The starting design was a 121-residue nanobody directed at BclA from Intestinimonas butyriciproducens.

Target sequence: MHSGSLAANLNNGAVLYQDIAVNAGCYHRFSFFARGEGSQVGVTAKVIYLNAQDQPTQGLLIQVRQQDMVASNRVFAYYQGITIAAPAGTVKARIEFDVSADGGQSMDLDDVSFSLA

Starting design: QVQLVESGGGLVQAGGSLRLSCTASGYISSMNRLAWYRQAPGKERELVAAISSDGSLTYADSVKGRFTISRDNTKNTVSLQMDSLKPEDTAVYYCNALRVIPRLNLGIQFWGQGTQVTVSS

Here is the predicted structure of the unmutated complex.
Amino acid sequence: MHSGSLAANLNNGAVLYQDIAVNAGCYHRFSFFARGEGSQVGVTAKVIYLNAQDQPTQGLLIQVRQQDMVASNRVFAYYQGITIAAPAGTVKARIEFDVSADGGQSMDLDDVSFSLA
Amino acid sequence: QVQLVESGGGLVQAGGSLRLSCTASGYISSMNRLAWYRQAPGKERELVAAISSDGSLTYADSVKGRFTISRDNTKNTVSLQMDSLKPEDTAVYYCNALRVIPRLNLGIQFWGQGTQVTVSS
Repeated sequence: MHSGSLAANLNNGAVLYQDIAVNAGCYHRFSFFARGEGSQVGVTAKVIYLNAQDQPTQGLLIQVRQQDMVASNRVFAYYQGITIAAPAGTVKARIEFDVSADGGQSMDLDDVSFSLA
Repeated sequence: QVQLVESGGGLVQAGGSLRLSCTASGYISSMNRLAWYRQAPGKERELVAAISSDGSLTYADSVKGRFTISRDNTKNTVSLQMDSLKPEDTAVYYCNALRVIPRLNLGIQFWGQGTQVTVSS
């Protein structure tokens, strides 16, 4: 499953998500490009597997702390990971971005990809 | 982008009342759901009350009959009236707004910074 190109600019306190149909038992590659407006921007990115009752299992966590994000030149950095296999009963995956940005700064998110691994 | 700011938290004795207010920088009329969540120390954040764009209301069982969520689109606010407060209502209360684009399976939530409510016995 591929989520296509998703681009956004996200301020502190924003949580962007997109739900994608998936099959149980499959592994997925999740990736994105991100840059901070300055040095006070971080993001917690997740893949959350959901069953038909919307019960969650964490499939992948990518935590980019403010000190980890390459922000000084506004250059995009690439982040990626492979999920666990979707548990039995999984019907969708939620890809989710939870932005922590201080000082009125924001994060640019680009080229989000979610596909079978 | 929508920024949410909570106010109205504080210390109150059990049995008392408190009214929380959440002011938005963008129009709340465009949101699919407005909600209050709370998080007590050592516990997960939980939904307290929500109001959907169609007017549907949801309340946690623990607050039914005591709490009332309301919205005022002209003041761009969502409020939580909390009556008959108990010590177990002690928590940080967060305002939340959700906008969805169903054709894209896409949603964006906006969270406030939270306001502390402390109910003493």

Residues are numbered sequentially along each chain, not by an antibody scheme. All structures and binding outcomes here were computed, and none was tested experimentally.

The binder's CDR3 lay alongside a target strand, pairing backbone to backbone in antiparallel fashion. Binder N105, G107 and Q109 hydrogen-bonded with target D19, Y17 and V15, and framework W111 continued the pattern with target G13. Binder L106 and I108 packed against target L16, while binder L98 rested on target Y17. Every replacement below was made in the binder.

Introducing R33E, V100I, I108V and Q109L sharply lowered predicted binding, and the mutant had no reliable pose. R33, in CDR1, had made no lasting contact, and V100 had only grazed target Y17. Valine at 108 offered less nonpolar surface to target L16, and leucine at 109 removed a polar side chain beside target V15, but no single cause could be assigned.

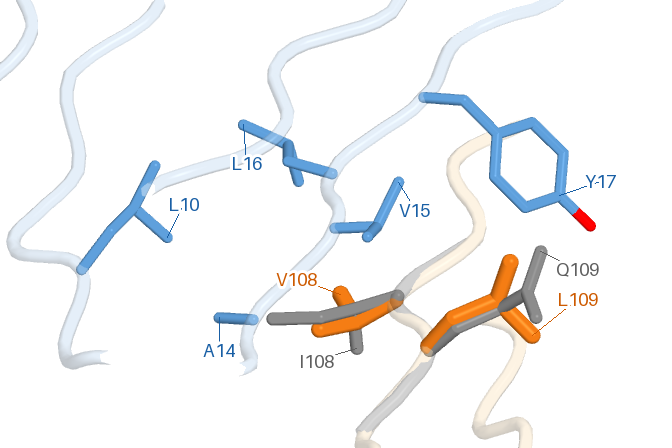
Q109L and I108V near target V15, L16 and Y17, with old side chains in gray, new ones in orange and target residues in blue. The close-ups each come from a single predicted structure, whose polar contacts are dashed; the text counts only contacts that most of the models share.

Within the binder, L98F, L104Y, G107I and Q109Y greatly decreased predicted affinity. No dependable pose remained. All four enlarged residues that had contacted target V15, Y17 or Q18, so crowding along the paired strand was a plausible explanation.

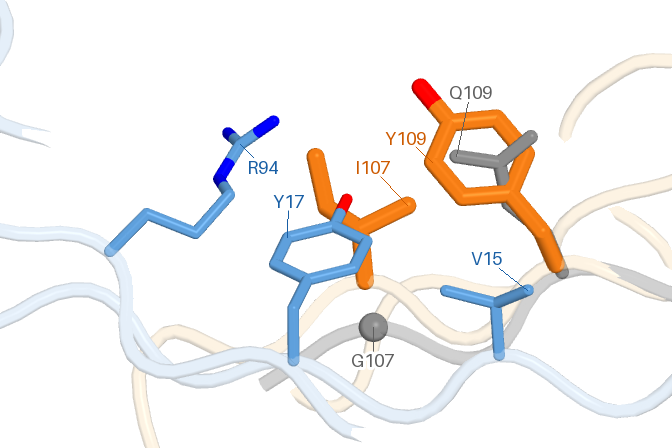
Q109Y and G107I near target V15, Y17 and R94, with the mutant overlaid on the earlier pose.

With N105P, L106I, G107A and F110W included, the binder was predicted to fall far short of the running best, and its placement was uncertain. Proline lacks the backbone NH used in strand pairing and may have disrupted the bond to target D19. The mutant also reshaped the side chain covering target L16 and Q18, added a methyl group opposite Y17 and enlarged a residue that only brushed G13.

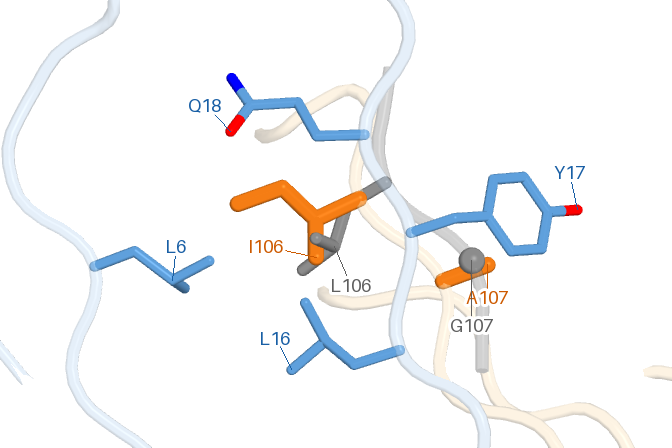
L106I and G107A near target L6, L16, Y17 and Q18.

For G107H with I108V, the prediction was much weaker binding, without a settled pose. Glycine had bonded to target Y17 through its backbone, and a histidine ring may not have fitted there. The shorter side chain against target L16 could also have contributed.

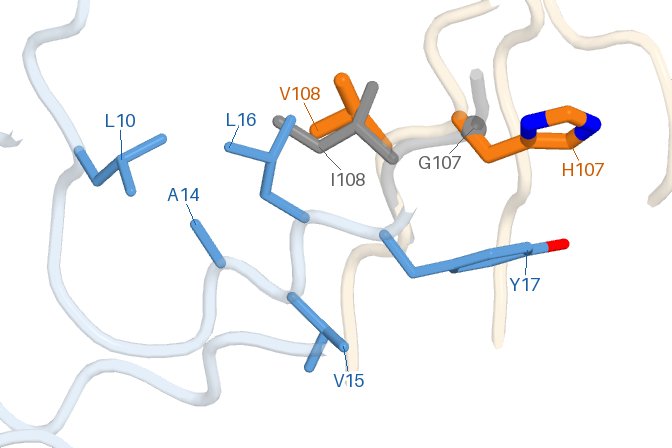
I108V and G107H near target V15, L16 and Y17.

Introducing N105D and G107H lowered predicted binding steeply, and the model could not place the binder with confidence. Aspartate put a negative charge at the position paired with the acidic target D19. Because I108 was intact, this result also strengthened the suspicion on H107.

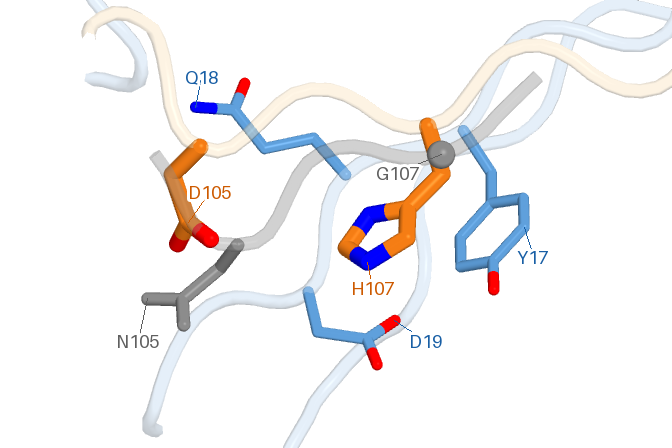
G107H and N105D near target Y17, Q18 and D19.

The replacements L98E, I108L, Q109K and F110S greatly increased predicted affinity. E98 hydrogen-bonded to target Y17, where leucine had only packed. K109 kept the backbone bond to target V15 and added packing on Y17, although it lay near the like charge of target R94. L108 still covered target L16, S110 hardly touched G13, and binder W111 gained packing on G13. Closer engagement of the tyrosine, which offers both a hydroxyl and a flat ring, may have explained the gain, though no replacement was isolated. All four were carried forward in the new running best.

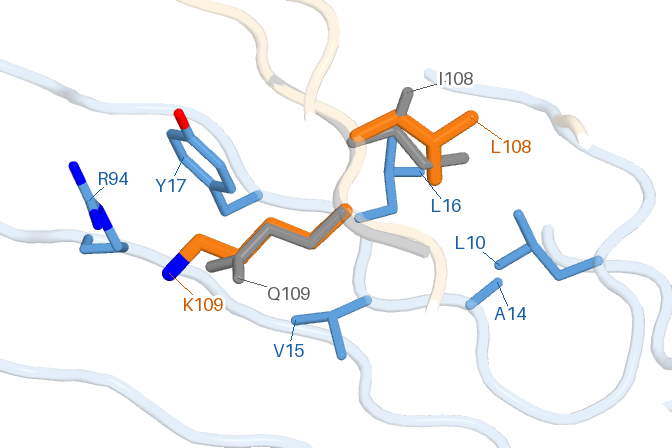
Q109K and I108L near target V15, L16, Y17 and R94.

Carrying G107H and L108V, the binder was expected to underperform the running best by a wide margin, and no trustworthy pose emerged. The new contacts with target Y17 were apparently unable to offset a ring at 107 combined with a smaller side chain over target L16.

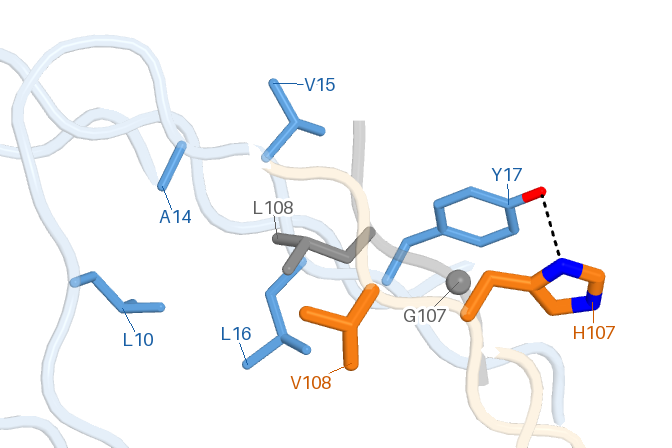
G107H and L108V near target V15, L16 and Y17.

The call for M31L, E98L, G107H and K109E was a large predicted loss of binding, with the pose unresolved. M31, in CDR1, had no persistent target contact, while leucine at 98 gave up the side chain that bonded to target Y17. Glutamate at 109 might in principle have suited target R94, but the presence of H107 prevented a fair test.

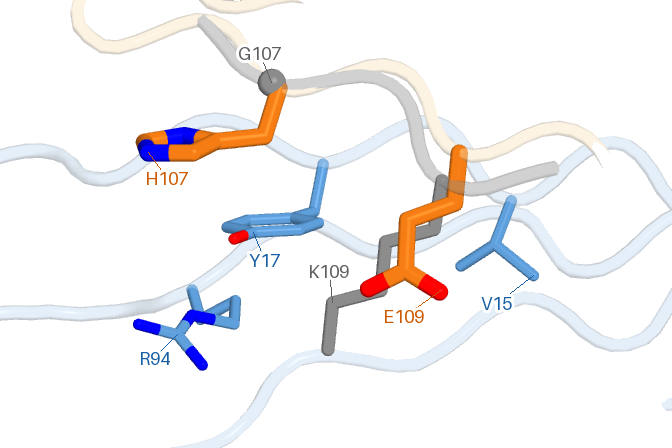
K109E and G107H near target V15, Y17 and R94.

Introducing E98L, G107H, L108V and S110F reduced predicted binding severely and left no credible pose. Positions 98 and 110 had returned to their starting residues, which were compatible with strand pairing. The loss of the pose therefore pointed more toward the replacements facing target Y17 and L16 at 107 and 108.

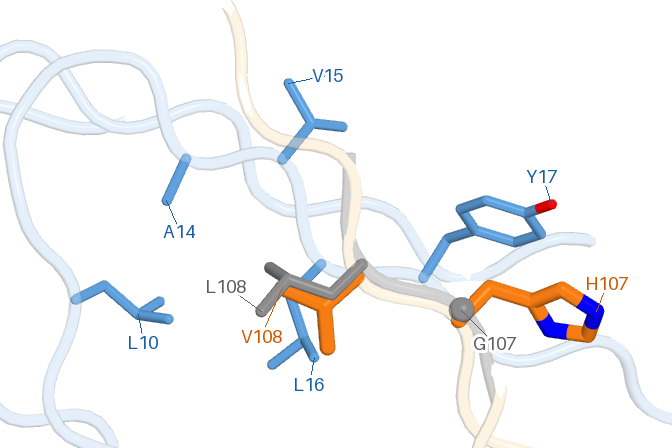
G107H and L108V near target L10, L16 and Y17.

Within the binder, N105S, L106R, G107S and L108I decreased predicted affinity. The mutant adopted a different pose in which none of these four residues held a stable target contact. L106 had packed against target L6, L16 and Q18, a largely nonpolar patch that probably suited arginine poorly. The backbone bonds from 105 and 107 to target D19 and Y17 were also gone.

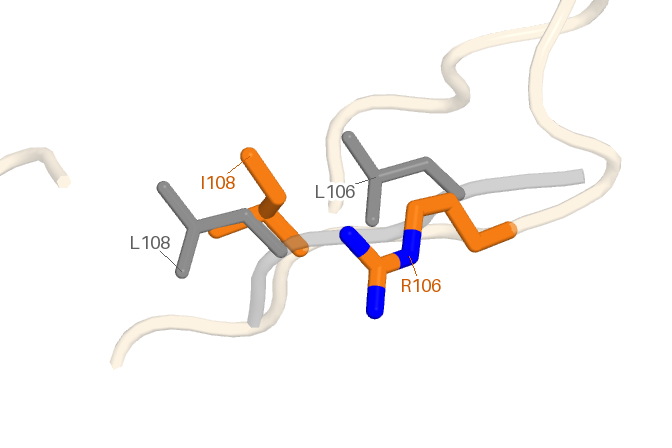
L106R and L108I, with the old binder overlaid on the new pose and no target residue close enough to be drawn.

With L104I and L108T present, the binder was predicted to trail the running best badly, and it lacked a convincing pose. L104 had formed a backbone hydrogen bond to target Q18, which isoleucine could in principle retain. Threonine seemed the likelier liability, since it brought a shorter, polar side chain to target L16.

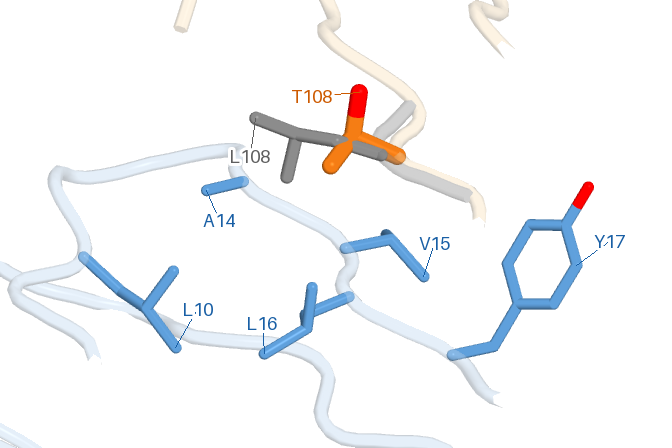
L108T near target L10, V15 and L16.

For E98Y with G107R, the computed result was a major drop in binding and no well-defined pose. Both replacements placed large side chains around target Y17, and one removed the carboxylate that had bonded to it. Arginine also brought positive charge toward target R94, so crowding and repulsion were both possible.

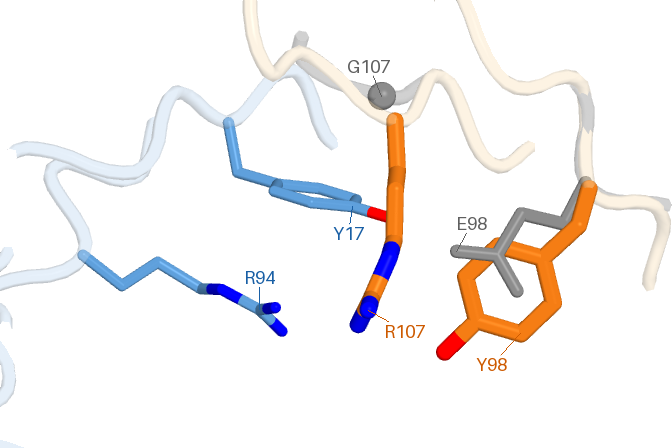
G107R and E98Y near target Y17 and R94, with the mutant overlaid on the earlier pose.

Introducing R33S and N105R raised predicted binding. Position 33 stayed out of steady contact, and R105 kept the backbone bond and packing that asparagine had made with target D19. A positive side chain might complement that aspartate, but no salt bridge was seen, and the contacts did not explain the gain. Both replacements were carried forward in the new running best.

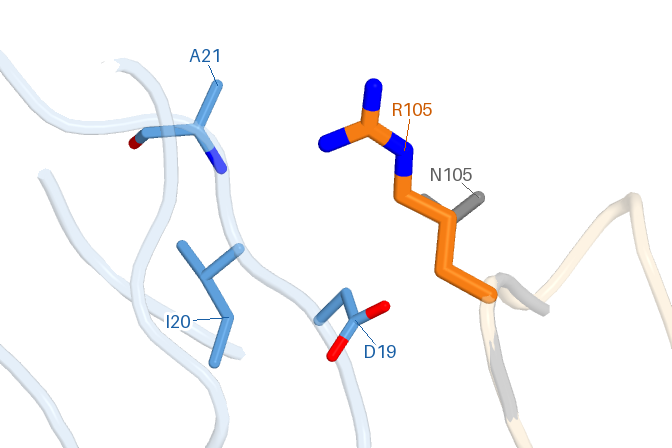
N105R near target D19, I20 and A21.

The pair L108W and S110K markedly decreased predicted affinity, leaving the binder's position in doubt. Tryptophan may have been too bulky for the space leucine filled against target L16. Lysine also added length and charge where serine had scarcely reached target G13.

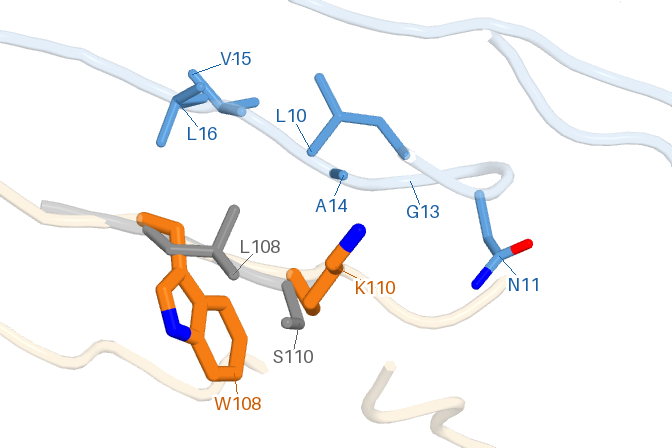
L108W and S110K near target L10, G13 and L16, with the mutant overlaid on the earlier pose.

With L108I and S110D included, the binder was expected to perform far below the running best, and no reliable pose was found. Isoleucine had packed on target L16 in the starting design, so suspicion fell more on the aspartate. Its charge near target G13 and its weak tendency to form strands may have disturbed the pairing.

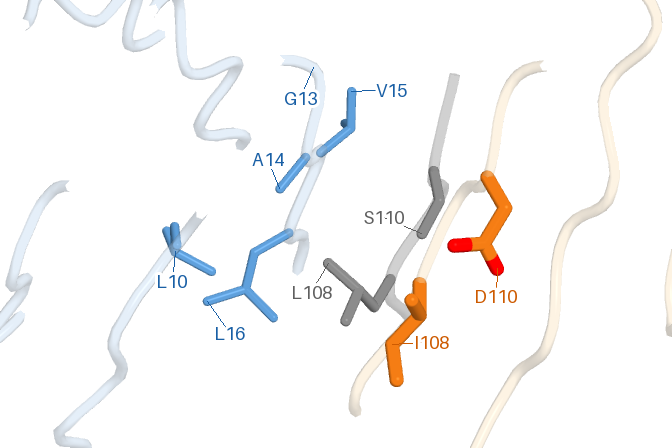
L108I and S110D near target G13, A14 and L16.

The prediction for R105N, L108I, K109R and S110F was reduced binding. Strand pairing survived, with N105 bonded to target D19 and I108 packed on target L16. R109 added packing on target V15 and a salt bridge to target E96 but remained near R94, and F110 packed on target A14. Meanwhile, binder Q1 lost its hydrogen bonds to the backbone of target N11 and N12 and its packing on A14. The phenyl ring may have displaced Q1, and the loss of R105 may also have mattered.

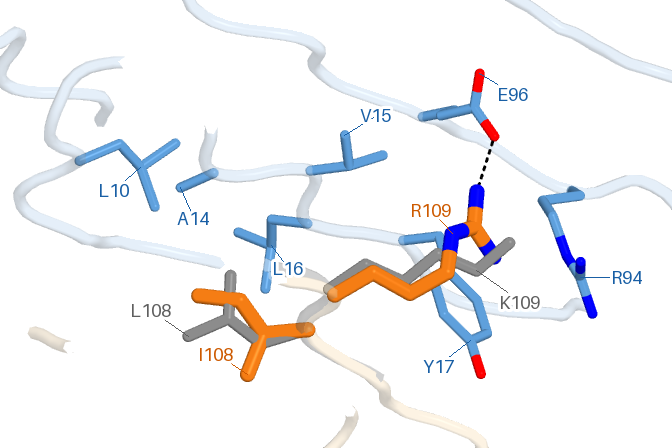
K109R and L108I near target V15, L16, R94 and E96.

The best design overall carried R33S, L98E, N105R, I108L, Q109K and F110S. It was predicted to bind far better than the starting design, with moderate confidence in the modelled interface.

Final design: QVQLVESGGGLVQAGGSLRLSCTASGYISSMNSLAWYRQAPGKERELVAAISSDGSLTYADSVKGRFTISRDNTKNTVSLQMDSLKPEDTAVYYCNAERVIPRLRLGLKSWGQGTQVTVSS

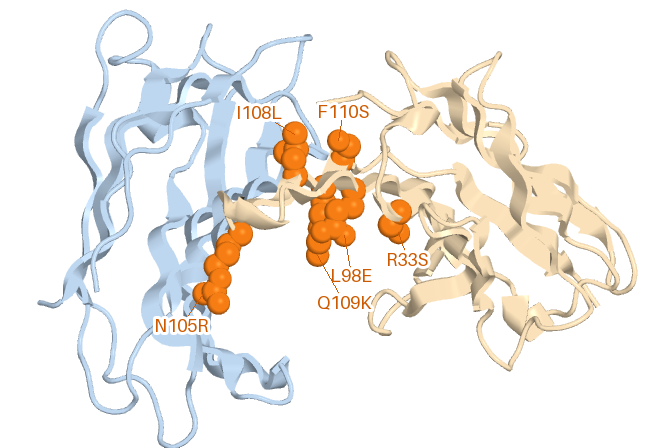
The final complex, with the target in pale blue, the binder in pale orange and side chains that differ from the start as orange spheres.

For this target, the predictions favored an extended binder strand whose positions 105, 107, 109 and 111 paired with the backbone of target D19, Y17, V15 and G13. Glycine was preferred at binder 107, since every mutant replacing it lost or changed the pose, although always alongside other replacements. Target L16 was best served by medium-sized aliphatic side chains, with leucine at both 106 and 108, while target Y17 suited a hydrogen-bonding glutamate at 98 and a long lysine at 109. Arginine at 105 and a small serine at 110 were also favored in combination with other changes, with binder Q1 lying against target N11, N12 and A14.

The predictions argued against proline or aspartate at 105, arginine at 106, any added side chain at 107, valine, threonine or tryptophan at 108, and charged residues at 110. Each of these cautions rested on mutants with several replacements.